Designing a minibinder against trafficking protein particle complex subunit 6B

The site on this arthropod protein, trafficking protein particle complex subunit 6B, posed a problem of mixed chemistry. Its helices carried aliphatic and aromatic side chains close beside glutamates and arginines, so a binder had to cover oily surface while accommodating charge. All structures and changes in binding described here were computed, not measured.

Target sequence: MSEEIVFDCLHAEIVNYCLYGNKENDFSTLEYIGFTTGYRLIERMTRDVPRFKDELETIKFICTDFWTSIYKKQVDNLRTNNQGMYVVQDKAFRFLTRITPGEKQLEHAPKFVAFTCGLVRGALSNLGINSSVTAEVQCIPACKFHIEVSRA

Starting binder: MDEKKEIKEEIKELMKEARNLIREVRRRRRNRRRSGGSSEEDIKEDIKIIIKALLLFLEIFILSKRIA

The two are predicted to dock like this:
Amino acid sequence: MSEEIVFDCLHAEIVNYCLYGNKENDFSTLEYIGFTTGYRLIERMTRDVPRFKDELETIKFICTDFWTSIYKKQVDNLRTNNQGMYVVQDKAFRFLTRITPGEKQLEHAPKFVAFTCGLVRGALSNLGINSSVTAEVQCIPACKFHIEVSRA
Amino acid sequence: MDEKKEIKEEIKELMKEARNLIREVRRRRRNRRRSGGSSEEDIKEDIKIIIKALLLFLEIFILSKRIA
Repeated sequence: MSEEIVFDCLHAEIVNYCLYGNKENDFSTLEYIGFTTGYRLIERMTRDVPRFKDELETIKFICTDFWTSIYKKQVDNLRTNNQGMYVVQDKAFRFLTRITPGEKQLEHAPKFVAFTCGLVRGALSNLGINSSVTAEVQCIPACKFHIEVSRA
Repeated sequence: MDEKKEIKEEIKELMKEARNLIREVRRRRRNRRRSGGSSEEDIKEDIKIIIKALLLFLEIFILSKRIA
């Protein structure tokens, strides 16, 4: 079994734990697990890396090196309004690829992207950037992550 | 010396350990359901175990890049 398939299964187990176990739809616990994991992972990845030049370079690191460490690819598109809002797009987002496309399946998309919202927020927090991260899914398996940096 | 082979064996052991930690969380939850529920301390401990399993698995990704 490939490492990627095992990771997909681990994510599914965590989603089931948080959303169908103790309290139904406990998205805050799911995002917390993501936050802590992302915080620790970026700390490990940037231990010997020089400080990033600015906020944009930090976001670019998330889109390249950080994304590759987790999802084995870079994000497909990065857009910004240059005022603290970033939109990061993955056209074939890993945790949405096993879901059958359809209008009713879109209602279930939030549970499969919440962990990653936490990952990104946690990674940015470790790098000194406070953010709010939300996900937008219009057409499975594509996902857009909206990153709003505080006090930018 | 076959460093690639040693790293592959370590990856297999880390994957086994990470999966065992998740099984432990499921077992702990199952036992609490039979005993009448979960305390907040039990849930907090489960979350710590889950995060440890995730970090072990992401270490596997890092090791895998070294032998690619």

The 68-residue binder met the site with two helices. Each trial modified the best design so far, initially this starting sequence.

Trial 1. V25A+I47L changed the binder's Val25, which lay against target Tyr17 from the first helix, and Ile47, which met target Thr29, Tyr32 and Ile33 from the second. This binder was predicted to underperform the starting design by a wide margin. It could not be placed reliably on the target, leaving no new contacts to interpret and no way to separate the replacements.

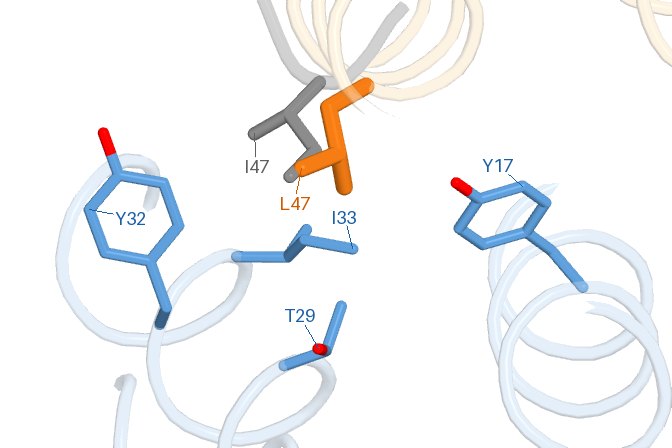
I47L near target Tyr17, Thr29, Tyr32 and Ile33, with the old side chain gray, the new one orange and the target's residues blue. Only one of the repeated predictions is pictured each time, with dashes for its possible hydrogen bonds; the text goes by what most predictions agree on, which may be fewer bonds.

Trial 2. I11K+L58A altered the binder's Ile11, which grazed target Glu3, and Leu58, which rested against target Phe7 and Leu41. What the pair did, in the prediction, was leave binding about as it was. Lys11 formed a salt bridge with Glu3, Ala58 only brushed Leu41, and the binder's Arg19 reached target Val6. The gains may have offset the lost packing.

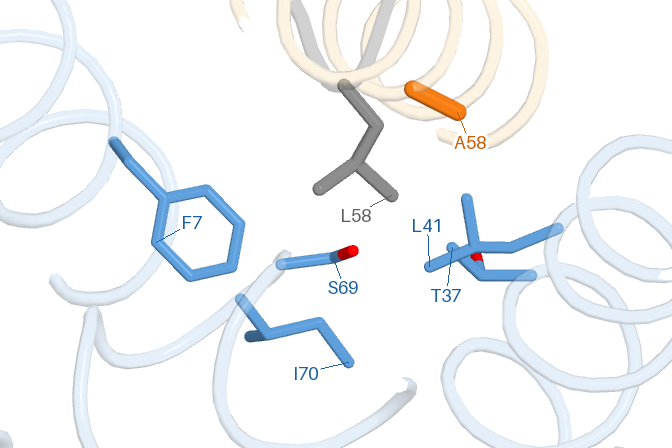
L58A with target Phe7, Thr37, Leu41, Ser69 and Ile70.

Trial 3. L55I+F57L replaced the binder's Leu55, against target Arg40, and Phe57, which covered target Glu3, Val6, Phe7 and Leu10. The resulting sequence was computed to bind with essentially unchanged tightness. Ile55 still met Arg40, while Leu57 kept only Val6. The binder's Leu54 now reached Phe7, one of several added contacts that may have compensated for the missing ring.

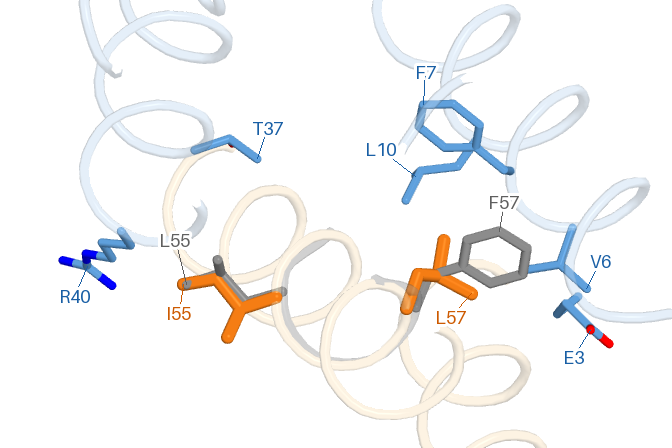
F57L and L55I with target Glu3, Val6, Phe7, Leu10, Thr37 and Arg40.

Trial 4. I43Q put an amide in place of the binder's Ile43, which leaned on target Asn22. With it, the modelled binder appeared to hold the target about as tightly. Gln43 made only glancing contact with target Tyr17, Asp26 and Thr29, suggesting that this polar edge did not depend on the isoleucine.

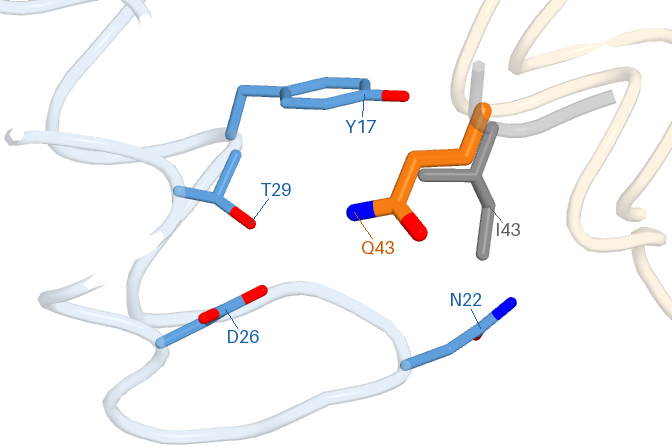
I43Q with target Tyr17, Asn22, Asp26 and Thr29.

Trial 5. R32I replaced the binder's Arg32, a first-helix residue that just reached target Tyr17. This binder was predicted to outbind the starting design and became the best design so far. Ile32 settled against target Asn22, and the binder's loop residue Ser38 gained a backbone hydrogen bond to that asparagine. A compact side chain probably fitted this target loop better than a long, mobile, charged one.

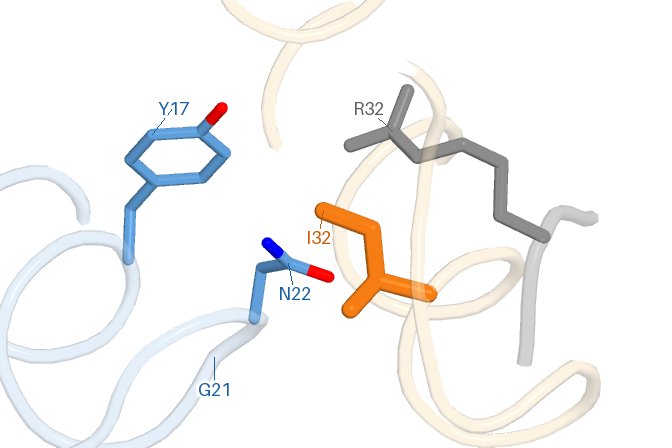
R32I with target Tyr17, Gly21 and Asn22, the old binder laid onto the new pose.

Trial 6. I50N made a polar residue of the binder's Ile50, which sat among target Ile14, Tyr17 and Ile33. What it did was sharply reduce predicted binding. No dependable pose emerged, but an amide in this oily pocket would probably have shed its water without finding hydrogen-bond partners.

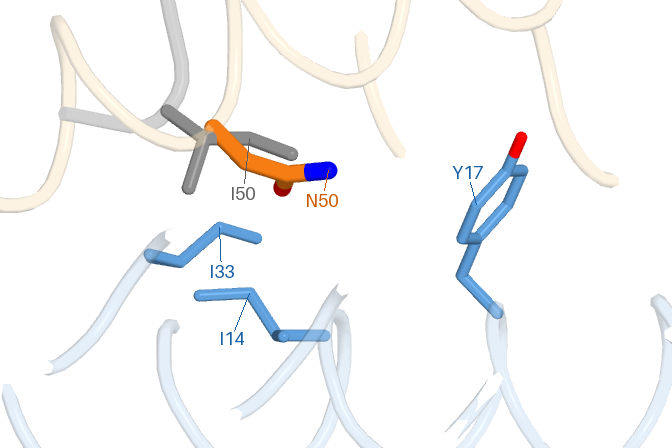
I50N with target Ile14, Tyr17 and Ile33.

Trial 7. I22K+L55Y changed the binder's Ile22, against target Leu10, and Leu55, against target Thr37 and Arg40. This sequence bound far more loosely in the prediction. Lys22 found no lasting partner, Tyr55 retained only Arg40, and the binder's Met15, Ser38 and Ile62 lost contacts. A charge beside Leu10, a bulky ring beside Arg40, or both could have unsettled the fit.

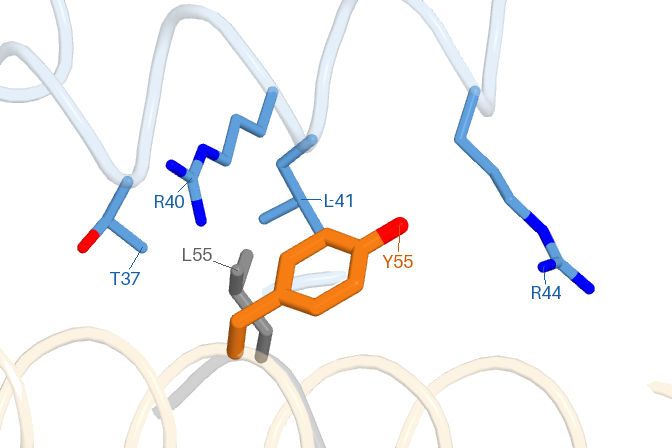
L55Y with target Thr37, Arg40, Leu41 and Arg44.

Trial 8. I50E placed an acid at the binder's Ile50, in the pocket of target Ile14, Tyr17 and Ile33. With it, the computed complex appeared much less tightly bound. The binder adopted a different pose, with Glu50 near the similarly charged target Glu13. Together with the asparagine result, this suggested that the main problem was exchanging a hydrophobic side chain for a polar one.

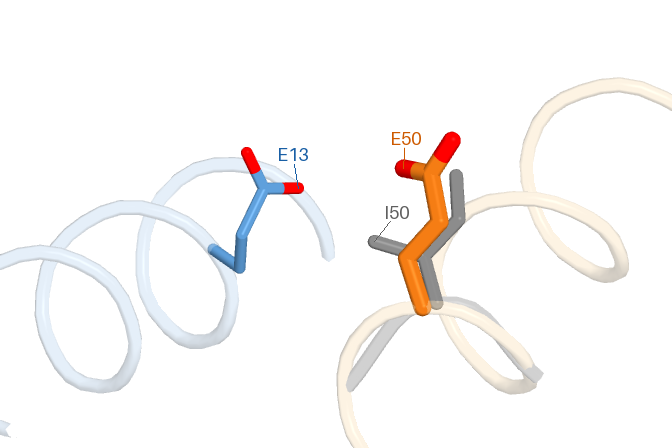
I50E with target Glu13, the old binder laid onto the new pose.

Trial 9. R26P removed the binder's Arg26, which lay along target Glu13 and formed a salt bridge with it. This binder was predicted to roughly match the best design so far. Pro26 had no consistent target contact, and the binder's Met15 and Ser38 lost their links to target Val6 and Asn22. The contacts did not explain this tolerance, especially as proline usually disrupts helices.

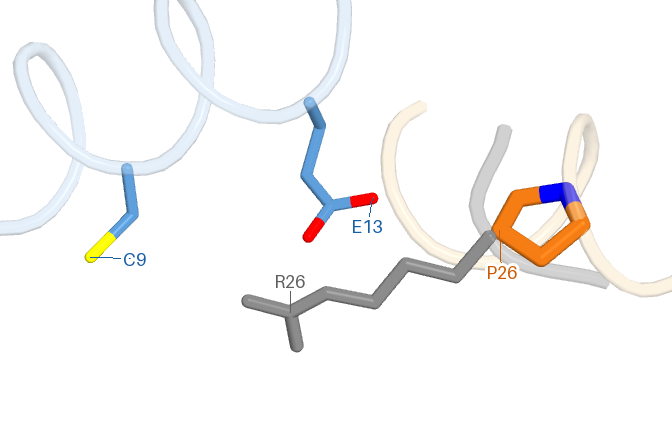
R26P with target Cys9 and Glu13.

Trial 10. R26A cut the same binder arginine, partner of target Glu13, back to a methyl group. What this did was leave modelled binding about where it was. Ala26 made no sustained contact. In the best design so far, the binder's Arg29 also paired with Glu13, which may have made Arg26 redundant.

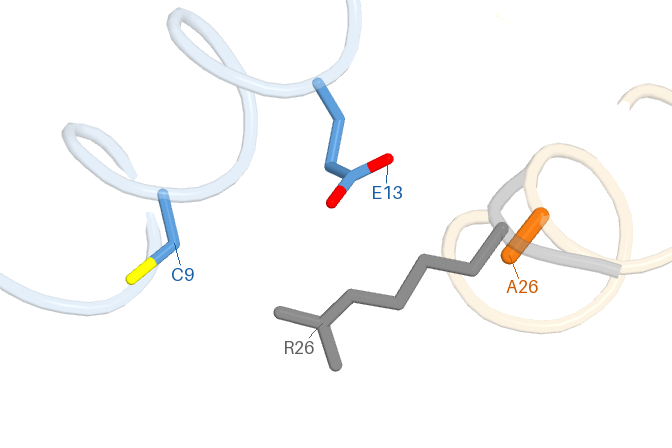
R26A with target Cys9 and Glu13.

Trial 11. I47S+L54S changed the binder's Ile47, against target Thr29, Tyr32 and Ile33, and Leu54, enclosed by target Phe7, Leu10, Ile14, Thr37 and Phe115. The sequence was predicted to bind more loosely. Ser47 kept only Ile33, Ser54 skimmed its surroundings, and the binder's Leu55 and Leu58 shifted partners. Small polar side chains probably left the hydrophobic surface underfilled, though each one's share was unknown.

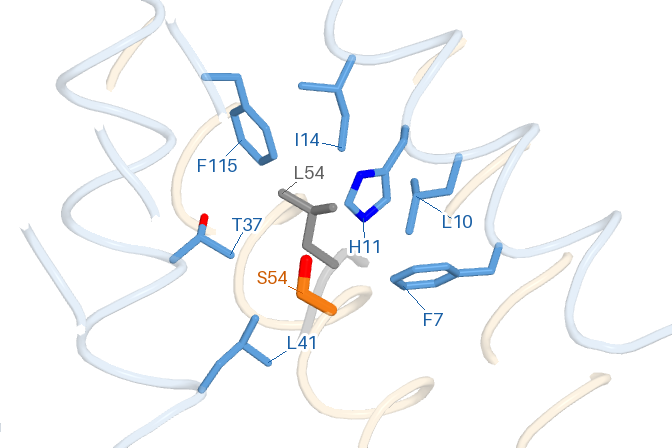
L54S with target Phe7, Leu10, His11, Ile14, Thr37, Leu41 and Phe115.

Trial 12. I11L+R29K replaced the binder's Ile11, at the fringe of target Glu3, and Arg29, which paired with target Glu13 and lay across Asn16 and Tyr17. With both, the binder appeared far less tightly held in the model. Leu11 had no regular contact, while Lys29 lost the salt bridge and only grazed Asn16 and Tyr17. Lysine may have lacked the reach and flat face of arginine, but its effect was not isolated.

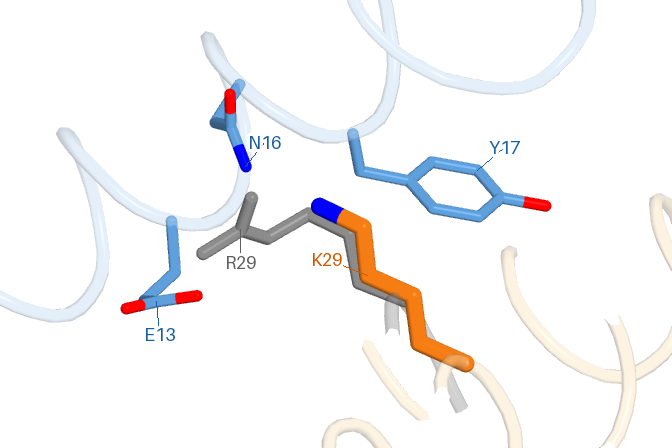
R29K with target Glu13, Asn16 and Tyr17.

Trial 13. M15F put a ring in place of the binder's Met15, which touched target Glu3 and Val6. This binder was expected to underperform the best design so far. Phe15 kept both partners, but the binder's Phe57 lost target Phe7. The rigid ring may have crowded a spot that flexible methionine could accommodate.

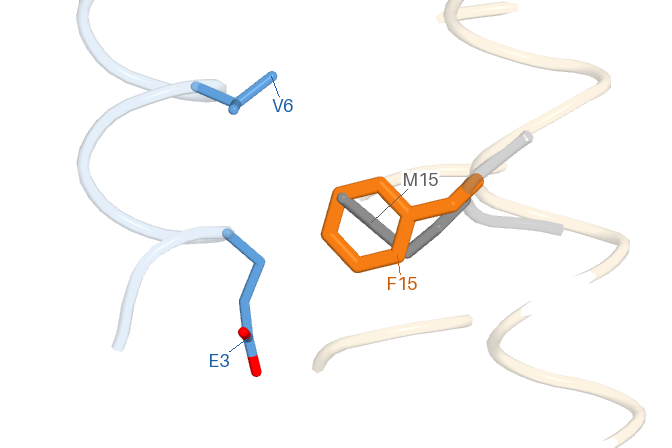
M15F with target Glu3 and Val6.

Trial 14. R26V substituted a branched hydrocarbon for the binder's Arg26 and its salt bridge to target Glu13. What this did was leave predicted binding much the same. Val26 formed no persistent contact, like proline and alanine before it, reinforcing the inference that this bridge was dispensable.

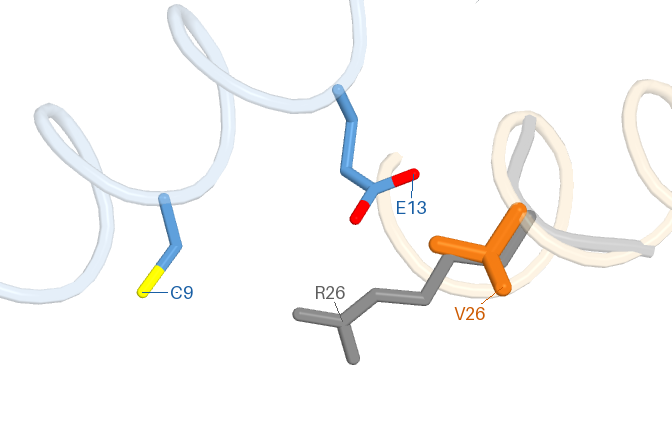
R26V with target Cys9 and Glu13.

Trial 15. E59F replaced the binder's Glu59, the second-helix salt-bridge partner of target Arg44. The sequence was computed to bind much more loosely. Phe59 lay against Arg44, while the binder's Ile62 lost that arginine and its Phe57 lost target Phe7. The ring apparently could not substitute for the charge pairing and may also have disturbed nearby packing.

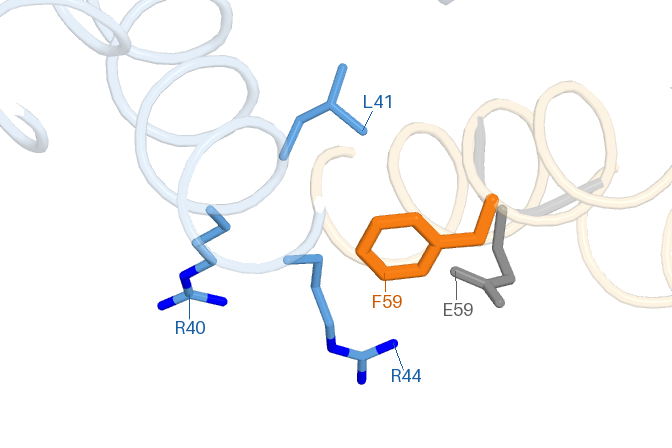
E59F with target Arg40, Leu41 and Arg44.

Trial 16. R19F changed the binder's Arg19, which had only slight contact with target Val6. With it, the binder appeared to bind less tightly in the prediction. Phe19 made fuller contact with Val6, yet the backbone hydrogen bond from the binder's Ser38 to target Asn22 disappeared. That bond was also lost without penalty in trial 9, so the contacts left this result unexplained.

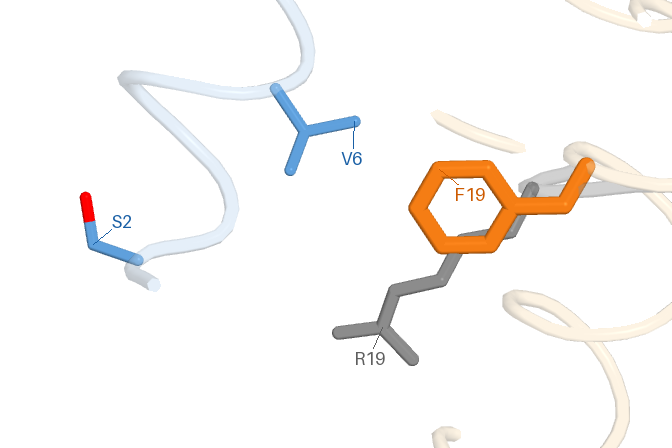
R19F with target Ser2 and Val6.

Trial 17. R29K+I47M altered the binder's Arg29, against target Glu13, Asn16 and Tyr17, and Ile47, against target Thr29, Tyr32 and Ile33. This binder was predicted to fall short of the best design so far. Lys29 again lacked the salt bridge and Met47 kept only Tyr32, although the binder's Arg33 reached target Tyr20. Either loss could have mattered, since neither position was changed alone.

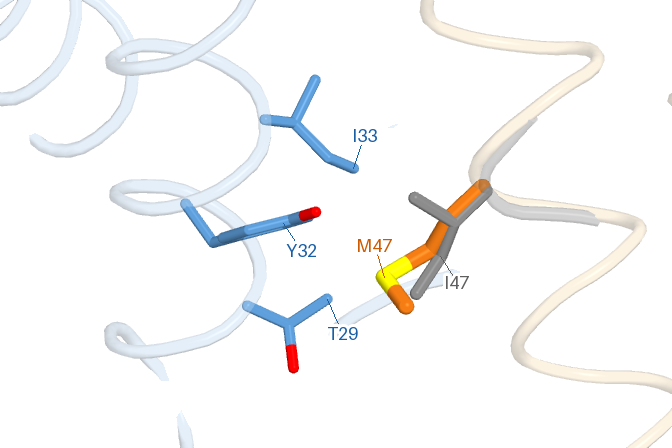
I47M with target Thr29, Tyr32 and Ile33.

Trial 18. D46S+F57I replaced the binder's Asp46, which touched and hydrogen-bonded to target Tyr17, and Phe57, then against target Val6 and Phe7. What the pair did was greatly boost predicted binding, giving a new best design so far. Ser46 preserved both interactions with Tyr17, and Ile57 added target Leu10. The binder's Arg19 gained a hydrogen bond to the backbone of target Met1, and its Phe61 met target Ile70. Smaller side chains may have let the helix seat better, but leucine at position 57 had brought no gain in its own pairing, and neither replacement could be credited alone.

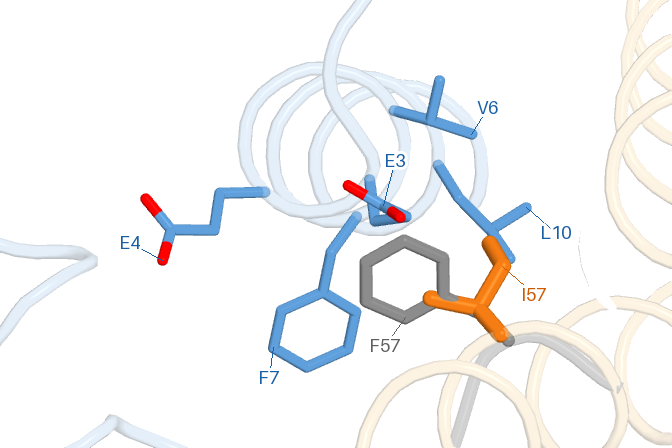
F57I with target Glu3, Glu4, Val6, Phe7 and Leu10.

Trial 19. I43K introduced a positive charge at the binder's Ile43, beside target Asn22. The sequence was predicted to bind with roughly unchanged tightness and was not kept. Lys43 approached the similarly charged target Lys23, and the binder's Ile32 and Ser38 lost contacts with target Gly21 and Asn22. As with glutamine, exposure to water at this edge may have made a polar side chain tolerable.

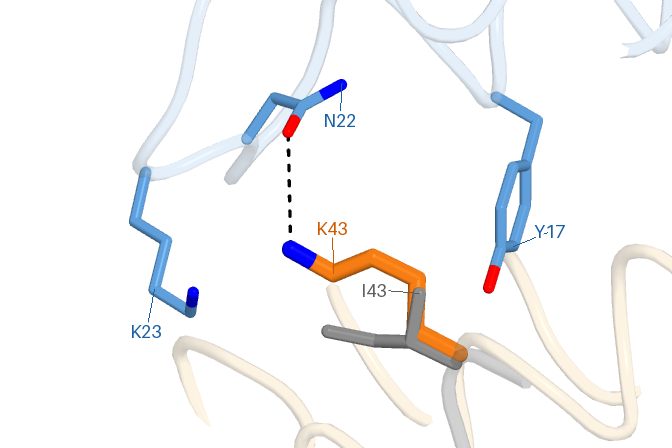
I43K with target Tyr17, Asn22 and Lys23.

The best design overall came from trial 18 and carried R32I+D46S+F57I. It was predicted to bind far better than the start, with a confidently modelled interface.

Final binder: MDEKKEIKEEIKELMKEARNLIREVRRRRRNIRRSGGSSEEDIKESIKIIIKALLLILEIFILSKRIA

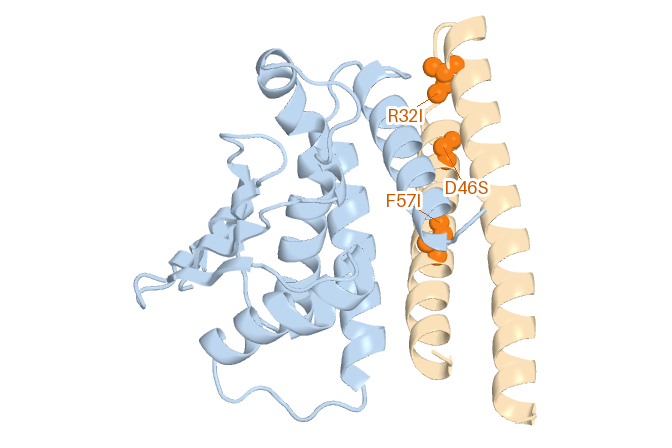
The whole final complex, with the target pale blue, the binder pale orange and the side chains that differ from the start as orange spheres.

The predictions favored a hydrophobic stripe along the binder's second helix. Ile50, against target Ile14, Tyr17 and Ile33, had the clearest support, since both polar replacements were heavily penalized. Binder Ile47 and Leu54 were also best retained, on evidence from paired replacements. Isoleucine at binder position 57, over target Val6, Phe7 and Leu10, was favored together with a small hydrogen-bonding serine at position 46, beside target Tyr17.

Around that stripe, the predictions favored an acid at binder position 59 for target Arg44 and a compact hydrophobic residue at position 32 beside target Asn22. Less directly, they supported keeping binder Arg29 for target Glu13 and Ile22 for target Leu10. Binder positions 26 and 43 tolerated every replacement tried. The changes to avoid were polar side chains in the hydrophobic center and phenylalanine at binder positions 15, 19 or 59, where it touched the target but weakened predicted binding.